# Editing an antibody against RicR

The starting design is an antibody Fv that sits across the helices of RicR, a copper-sensing transcriptional repressor from Mycobacterium tuberculosis. Every structure and binding outcome here is computed, not measured.

Target: TAAHGYTQQKDNYAKRLRRVEGQVRGIARMIEEDKYCIDVLTQISAVTSALRSVALNLLDEHLSHCVTRAVAEGGPGADGKLAEASAAIARLVRS

Starting design: VH: EVQLVQSGAEVKKPGESLKISCKGSGYTFTDSYIGWVRQMPGKGLEWMGMIDLDFGGIYYSEKFKVQVTISADKSISTAYLQWSSLKASDTAMYYCARDDINLGDAFPYWGQGTLVTVSS VL: DIVMTQTPLSLSVTPGQPASISCRSSQSITDSDGDNYLHWYLQKPGQSPQLLIYEASKRASGVPDRFSGSGSGTDFTLKISRVEAEDVGVYYCMQSWEPPYTFGQGTKVEIK

The predicted pose of the binder on its target:
């Protein structure tokens, strides 16, 4: 029962997502106040970038954890973890 | 030690452009925002906006979004506040500050301030 | 925008006496975990603001324990148990619940 690759940084990731949550609340307020559409789109782009930053950090930590453990264990476990990581990277790139 | 060093005081005339800077140093500059705060003579603090040095997301207070441009140069850890055409009402002290996600996005680090005086 | 209202706007305090400053937000700034996105700053004469209290009740590094904060939801209080000469200046609350972040009007604290 190995820990997930991001468990060591859980509090930091939660705080990052809380910050993003506040930023989304700000965008919702802009809409409620009938702010200029382009300004709203600019803020959506900023939030999307912030979310992608969290996603990349999660992936990076996951890869580091999985690779380190797979190297220690060797064999089919290493192959499985690499495949999982590759699939996650592909999904993120397509998003 | 995190430090924020702002560019020096400016004396300008109405209609002139101006760009002031805030250079950060110390530990990690990532995962933080640089905010700009105005203080008009004898008045309180006003949050103008902030910028993410990593991904460039910019948030403006509505009052300031058409008056100033916030930008950054990540490669030298520097944020900027810029006017294309100054007005006398822009006379104020301008602070930059860095937030800290671990402190609830409070601003524990502040620059020394840049006094901008605009007079005809 | 979330409006932050401080009371009083001015305090004149005898050295060694306590002081109390109230900050009220126009909407709750407490999250589901109970964390408060309310911070207190002191601006001493001629200086940049400095963080005193973050998340309503937590003292920033180097801040003396005579400063304390409390509150949740929309009502927050900063207390100074014994005001000293070095505590003069203007105290501001600020919310970081959502952009645009906003400050209270400030409370000027003087020694009489």
């Amino acid at each position: 029962t190995a820990a997930h690759g991001y468990t060591q940084q859980k509090d930091n990731y939660a705080k990052r997502l809380r910050r993003v949550e506040g930023q989304v609340r700000g965008i919702a307020r802009m809409i409620e106040e009938d702010k200029y559409c382009i300004d709203v789109l600019t803020q959506i782009s900023a939030v999307t970038s912030a979310l992608r930053s969290v996603a990349l950090n999660l992936l990076d930590e996951h890869l580091s954890h999985c690779v380190t453990r797979a190297v220690a264990e060797g064999g089919p476990g290493a192959d499985g973890k690499l495949a999982e990581a590759s699939a996650a990277i592909a999904r993120l790139v397509r998003s | 030690e995190v430090q924020l060093v702002q560019s020096g005081a400016e004396v300008k005339k109405p209609g002139e452009s101006l760009k002031i800077s805030c250079k950060g140093s110390g530990y990690t500059f990532t995962d933080s925002y640089i905010g700009w705060v105005r203080q008009m003579p004898g008045k309180g603090l006003e949050w103008m906006g902030m910028i993410d040095l990593d991904f460039g997301g910019i948030y403006y207070s509505e009052k300031f979004k058409v008056q100033v441009t916030i930008s950054a140069d990540k490669s030298i850890s520097t944020a900027y506040l810029q006017w294309s055409s100054l007005k006398a009402s822009d006379t104020a002290m301008y602070y930059c500050a860095r937030d800290d996600i671990n402190l609830g996005d409070a601003f524990p680090y502040w620059g020394q301030g840049t006094l901008v005086t605009v007079s005809s | 925008d979330i409006v932050m209202t401080q009371t009083p706007l001015s305090l004149s305090v005898t050295p060694g006496q306590p002081a109390s400053i109230s900050c009220r937000s126009s909407q709750s700034i407490t999250d589901s975990d109970g964390d408060n996105y309310l911070h207190w700053y002191l601006q001493k004469p001629g200086q940049s603001p400095q963080l005193l209290i973050y998340e309503a009740s937590k003292r920033a590094s180097g801040v003396p324990d005579r400063f304390s904060g409390s509150g949740s939801g929309t009502d927050f209080t900063l207390k100074i148990s014994r005001v000293e000469a070095e505590d003069v200046g203007v105290y501001y609350c600020m919310q970081s619940w959502e952009p645009p972040y906003t400050f209270g009007q400030g409370t000027k604290v003087e020694i009489k």

Antibody residues are marked HC (heavy chain) or LC (light chain) and numbered sequentially along each chain; unmarked residues are RicR's.

The site is rich in positive charge. HC D31 pairs with R16, HC D99 and HC D105 with R19, LC D33 with R18, and LC E98 with R29. HC Y33 and HC Y59 hydrogen-bond to Q23. Each variant is built on, and compared with, the best design so far: the template.

## HC F to N at position 55, I to E at 101; LC W to Y at 97

Problem: Does this variant improve predicted binding?

Solution: No; it is neither better nor worse. HC N55 trades S53 for S49, and LC Y97 keeps the R25 contacts. HC E101 forms salt bridges with R16 and R19, but HC D31 loses its own, perhaps cancelling the gain.

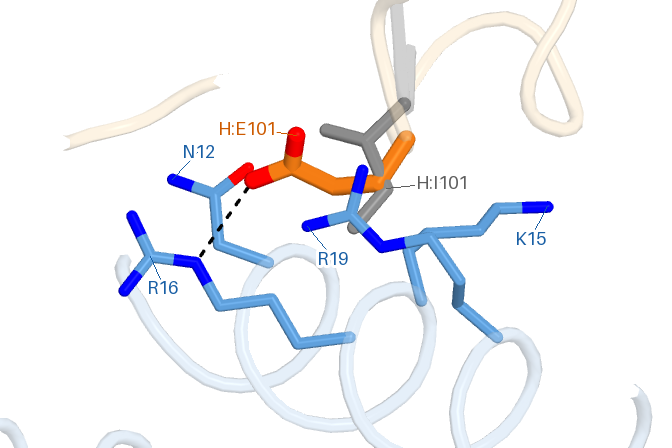
HC I to E at position 101 (old side chain gray, new orange), near RicR's K15, R16 and R19 (blue). Dashes in these pictures mark polar contacts in a single prediction; the text counts only contacts that most of the models share.

## HC D to N at position 31, I to L at 101

Problem: My budget covers only predicted improvements. Does this variant qualify?

Solution: It doesn't; predicted binding is flat. HC N31 replaces the R16 salt bridge with a hydrogen bond, while HC L101, like isoleucine, lies against K15, R16 and R19.

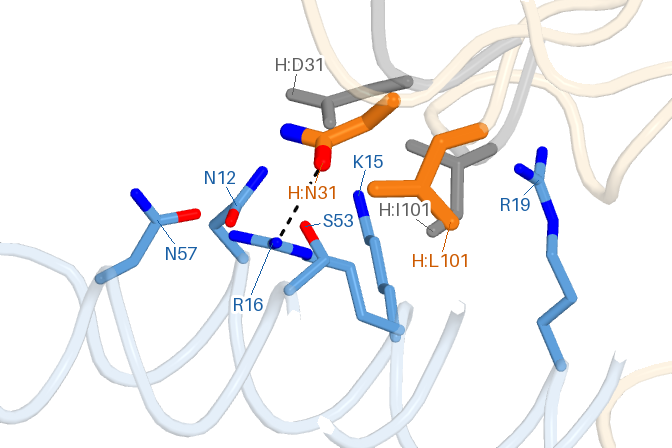
The edits to HC N31 and HC L101, near K15, R16 and R19.

## HC D to H at position 31; LC E to Q at 98

Problem: Is this variant predicted to be the better binder?

Solution: No, predicted comparable. HC H31 hydrogen-bonds to R16 and N57. Both edits remove salt bridges, but HC E62 and LC D1 now pair with R29, possibly compensating.

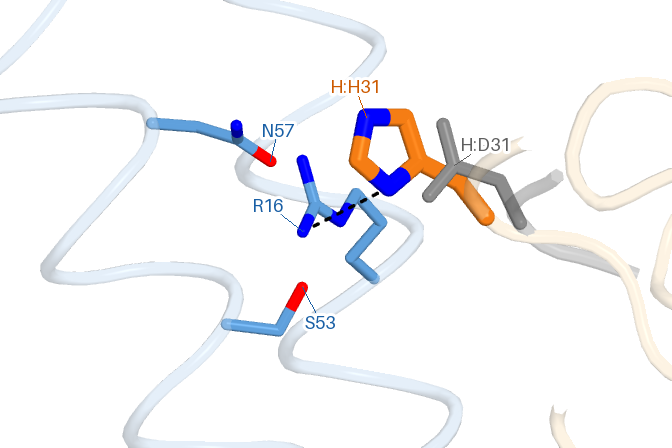
HC D to H at position 31, near R16 and N57.

## HC N to W at position 102; LC D to W at 33

Problem: Which bin fits the prediction: stronger binder, weaker binder or no change?

Solution: No change. HC W102 exchanges a K15 hydrogen bond for packing against D11, N12 and K15. LC W33 rests on R18 in place of a salt bridge. Added surface may offset the lost polar bonds.

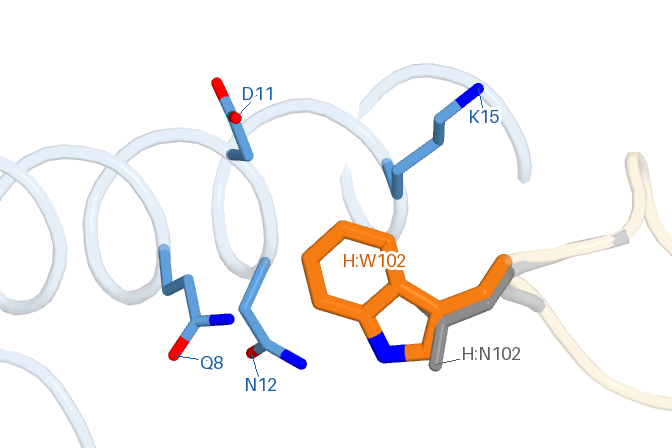
HC N to W at position 102, near D11, N12 and K15.

## HC Y to Q at position 33, D to N at 105; LC Y to W at 37

Problem: Do these edits weaken or strengthen the modelled grip?

Solution: They are predicted to weaken it. HC Q33 and HC N105 hydrogen-bond to R19, giving up a Q23 hydrogen bond and an R19 salt bridge, respectively. Closer packing of LC W37 on R18 apparently cannot compensate.

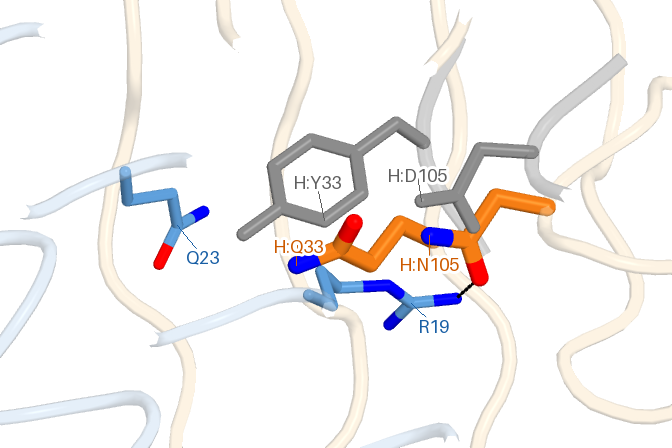
The edits to HC Q33 and HC N105, near R19 and Q23.

## HC Y to S at position 59, I to Q at 101; LC Q to W at 27

Problem: Does this variant improve predicted binding?

Solution: No, it is a regression. HC Q101 preserves packing, and LC W27 leans on R29 instead of hydrogen-bonding. Small HC S59 bonds to Q43 but leaves Q23, which also loses its bond to HC Y33. That may contribute, as may LC D33's lost salt bridge.

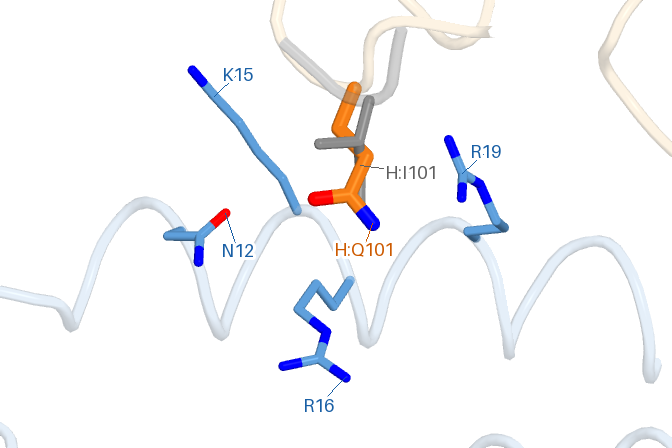
HC I to Q at position 101, near K15, R16 and R19.

## HC I to Y at position 101, N to W at 102; LC E to Y at 98

Problem: I can fund only predicted gains. Does this variant qualify?

Solution: It doesn't; computed binding stays level. Both HC rings reach N12, and LC Y98 covers R25, G26 and R29, replacing a salt bridge with a hydrogen bond. Extra aromatic surface brings no evident benefit.

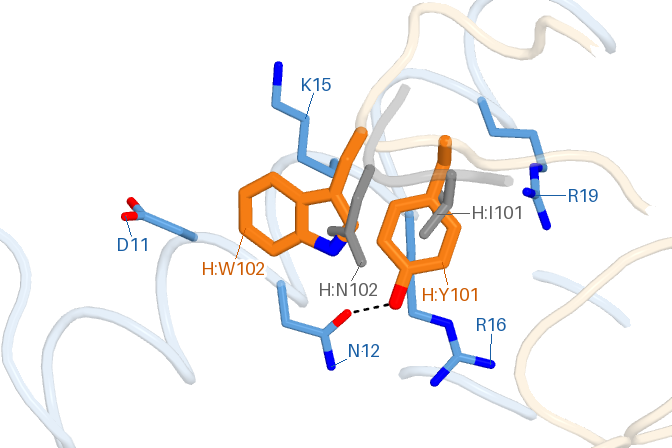
The edits to HC Y101 and HC W102, near N12, K15 and R16.

## HC D to N at position 31, F to G at 55, I to L at 101

Problem: Is this variant predicted to bind better?

Solution: Yes, and it becomes the template. HC N31 still contacts R16, and HC L101 keeps its packing. That pair made no difference earlier, which points to HC G55. Glycine gives up S53 packing and only grazes S49, so contacts don't explain the gain; less bulk or a freer backbone might.

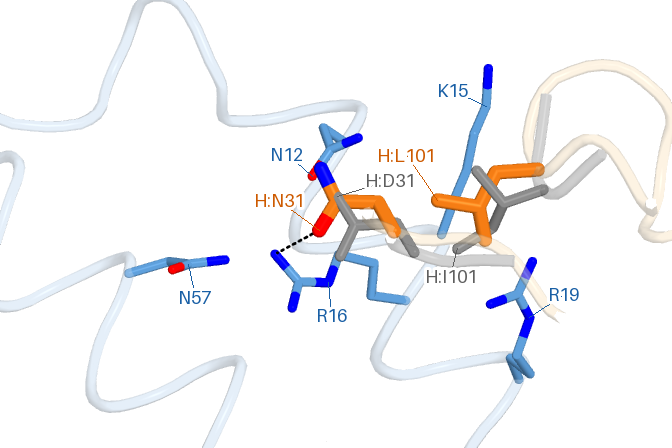
The edits to HC L101 and HC N31, near K15, R16 and R19.

## HC D to F at position 105; LC W to L at 97, E to N at 98

Problem: Sort this variant by predicted binding: stronger, weaker or no change?

Solution: No change. Salt bridges to R19 and R29 go, perhaps balanced by HC F105 lying against R18 and R19, and LC N98 against G22 and R25. LC L97 retains the R25 packing and backbone hydrogen bond.

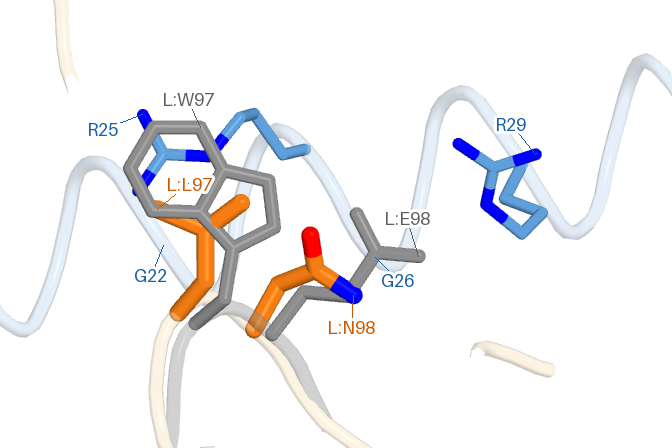
The edits to LC N98 and LC L97, near G22, R25 and R29.

## HC Y to I at position 59; LC E to T at 98

Problem: Is the grip expected to tighten or loosen?

Solution: Neither; it is essentially unchanged. LC T98 bonds to R25 instead of R29. HC I59 loses the Q23 hydrogen bond but, unlike serine, still presses against Q23 and Q43, suggesting that packing matters more here.

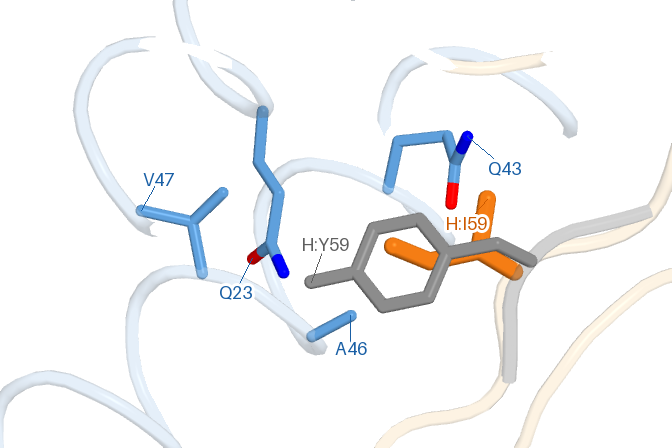
HC Y to I at position 59, near Q23, Q43 and A46.

## HC N to D at position 31, L to I at 101, N to D at 102

Problem: Does this variant represent a predicted improvement?

Solution: No, nor a regression. HC D31 and HC I101 keep similar packing, and HC D102 makes a backbone hydrogen bond to K15. Undoing two earlier edits at no apparent cost again points to HC G55 as the useful one.

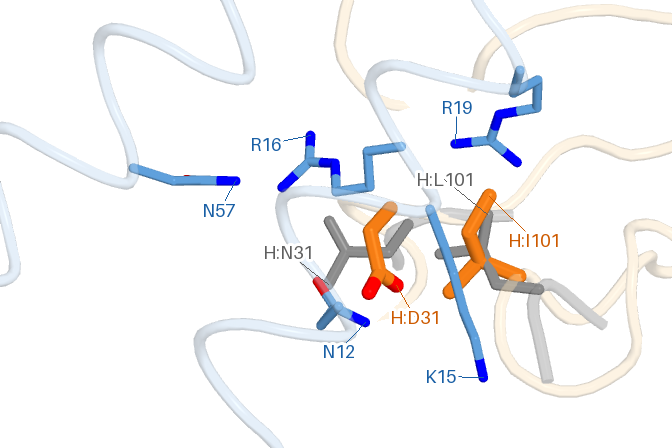
The edits to HC I101 and HC D31, near K15, R16 and R19.

## HC G to N at position 55, L to D at 103, D to G at 105

Problem: Does this variant qualify for a budget reserved for predicted gains?

Solution: It doesn't; predicted binding falls slightly. HC N55 adds hydrogen bonds to S49 and S53, while HC position 103 still makes no lasting contact. HC G105 forfeits the R19 salt bridge. Losing either that bridge or HC G55 could be responsible.

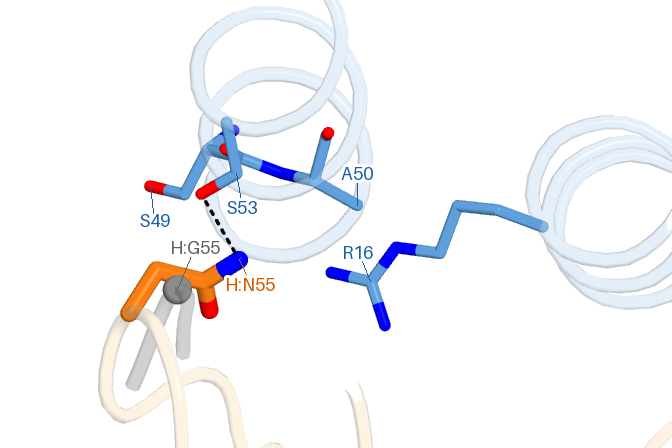
HC G to N at position 55, near S49 and S53.

## HC G to N at position 55, G to A at 57

Problem: Is this variant predicted to be the better binder?

Solution: No, predicted worse. HC N55 bonds to the A46 backbone and HC A57 rests on A46, but HC Y59 loses its A46 packing and Q23 hydrogen bond. Replacing both glycines may distort the loop's fit.

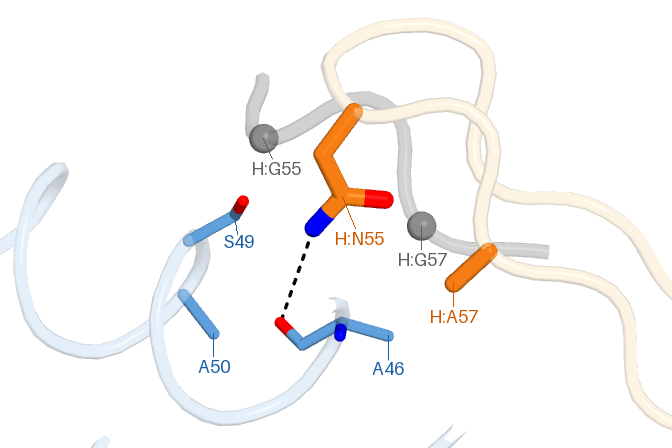
The edits to HC N55 and HC A57, near A46, S49 and A50.

## HC D to E at position 54, D to T at 99

Problem: Where does the prediction fall: stronger binder, weaker binder or no change?

Solution: A predicted stronger binder, and the new template. HC E54 keeps the template's R16 salt bridge and also reaches S53 and N57. HC T99 surrenders an R19 salt bridge. Glutamate's extra length plausibly helps, though neither edit is tested alone.

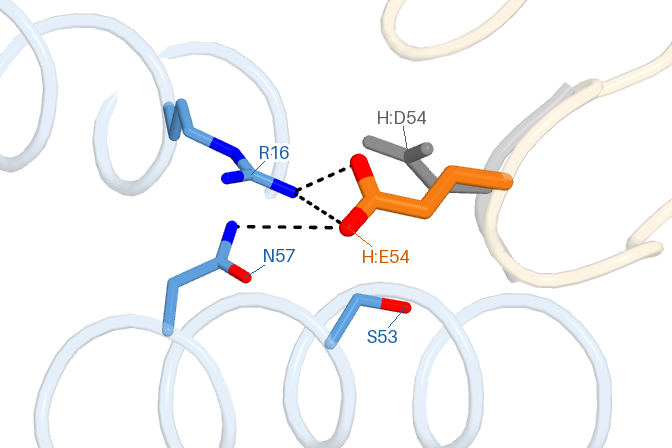
HC D to E at position 54, near R16, S53 and N57.

## HC F to S at position 29; LC D to K at 33, S to N at 96

Problem: Do these edits weaken or strengthen the predicted grip?

Solution: They are expected to strengthen it slightly, and they join the template. None of the new residues steadily touches RicR, so the effect may be indirect. LC D35 takes over the R18 salt bridge from LC D33, LC Y37 settles against R18, and HC T99 hydrogen-bonds to R19.

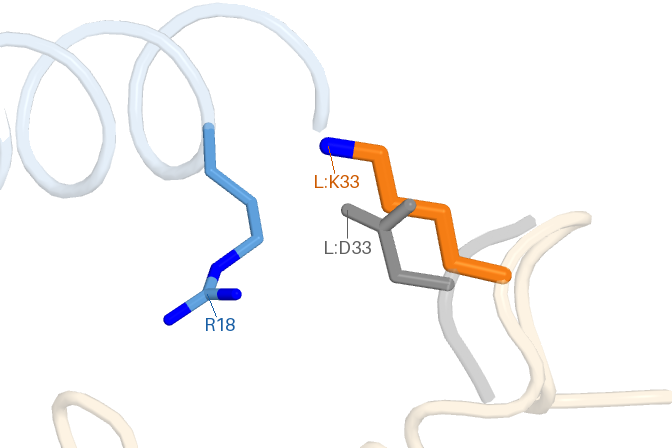
LC D to K at position 33, shown with R18.

## HC G to Y at position 55; LC D to Y at 31

Problem: Does this variant improve modelled binding?

Solution: No, it is a regression. LC Y31 gains contacts with R18 and E21, but LC K33 now sits near the like-charged R18. HC Y55 lies on S53, while HC E54 loses its S53 packing and R16 salt bridge, suggesting crowding.

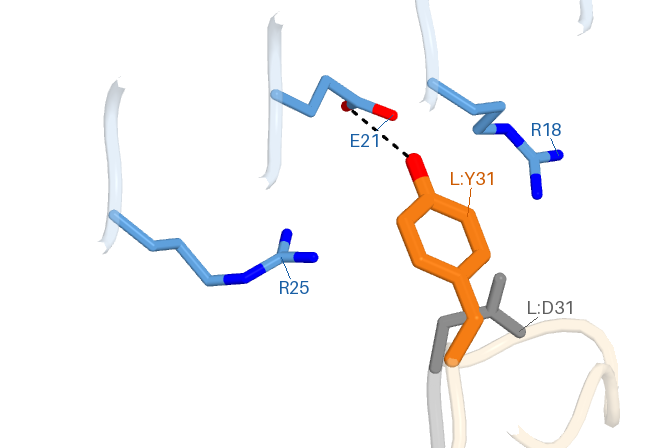
LC D to Y at position 31, near R18 and E21.

## HC N to Q at position 31, E to H at 54, T to E at 99

Problem: Only predicted improvements get funded. Does this variant qualify?

Solution: It doesn't; predicted binding drops sharply. The replaced residues contact R16, S53 and R19 in the template. The variant cannot be placed reliably on RicR, so its contacts offer no explanation.

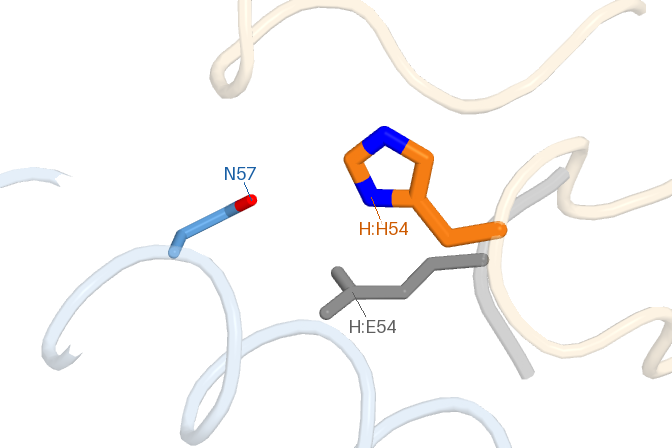
HC E to H at position 54, shown with N57 and the template laid onto the variant's pose.

## The resulting design

The best design carries HC S29, HC N31, HC E54, HC G55, HC T99, HC L101, LC K33 and LC N96. It is predicted to bind far better than the start, with moderate confidence in its modelled interface.

Final design: VH: EVQLVQSGAEVKKPGESLKISCKGSGYTSTNSYIGWVRQMPGKGLEWMGMIDLEGGGIYYSEKFKVQVTISADKSISTAYLQWSSLKASDTAMYYCARTDLNLGDAFPYWGQGTLVTVSS VL: DIVMTQTPLSLSVTPGQPASISCRSSQSITDSKGDNYLHWYLQKPGQSPQLLIYEASKRASGVPDRFSGSGSGTDFTLKISRVEAEDVGVYYCMQNWEPPYTFGQGTKVEIK

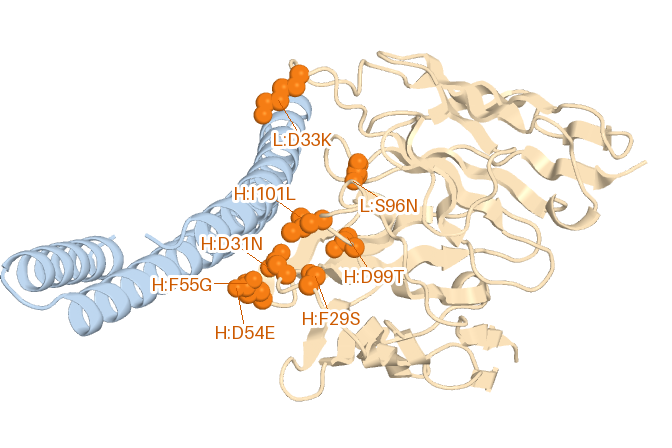
The final complex, with RicR pale blue, the antibody pale orange and side chains differing from the start as orange spheres.

## What RicR wants from a binder

The predictions favor acidic partners for the arginines: HC E54 for R16, HC D105 for R19, LC D35 and LC E55 for R18, and LC E98 for R29. Not every bridge seems necessary, since HC position 99 and LC position 98 accept neutral residues. HC position 101 and LC position 97 tolerate varied side chains large enough to pack along the basic residues.

Around Q23, the predictions favor HC Y33 and a substantial side chain, tyrosine or isoleucine, at HC position 59. Beside the helix bearing A46 and S53, they favor glycine at HC position 55, and possibly 57. The predictions argue against adding bulk to those glycines, stripping the Q23 contacts, or assuming that more contacts mean tighter predicted binding.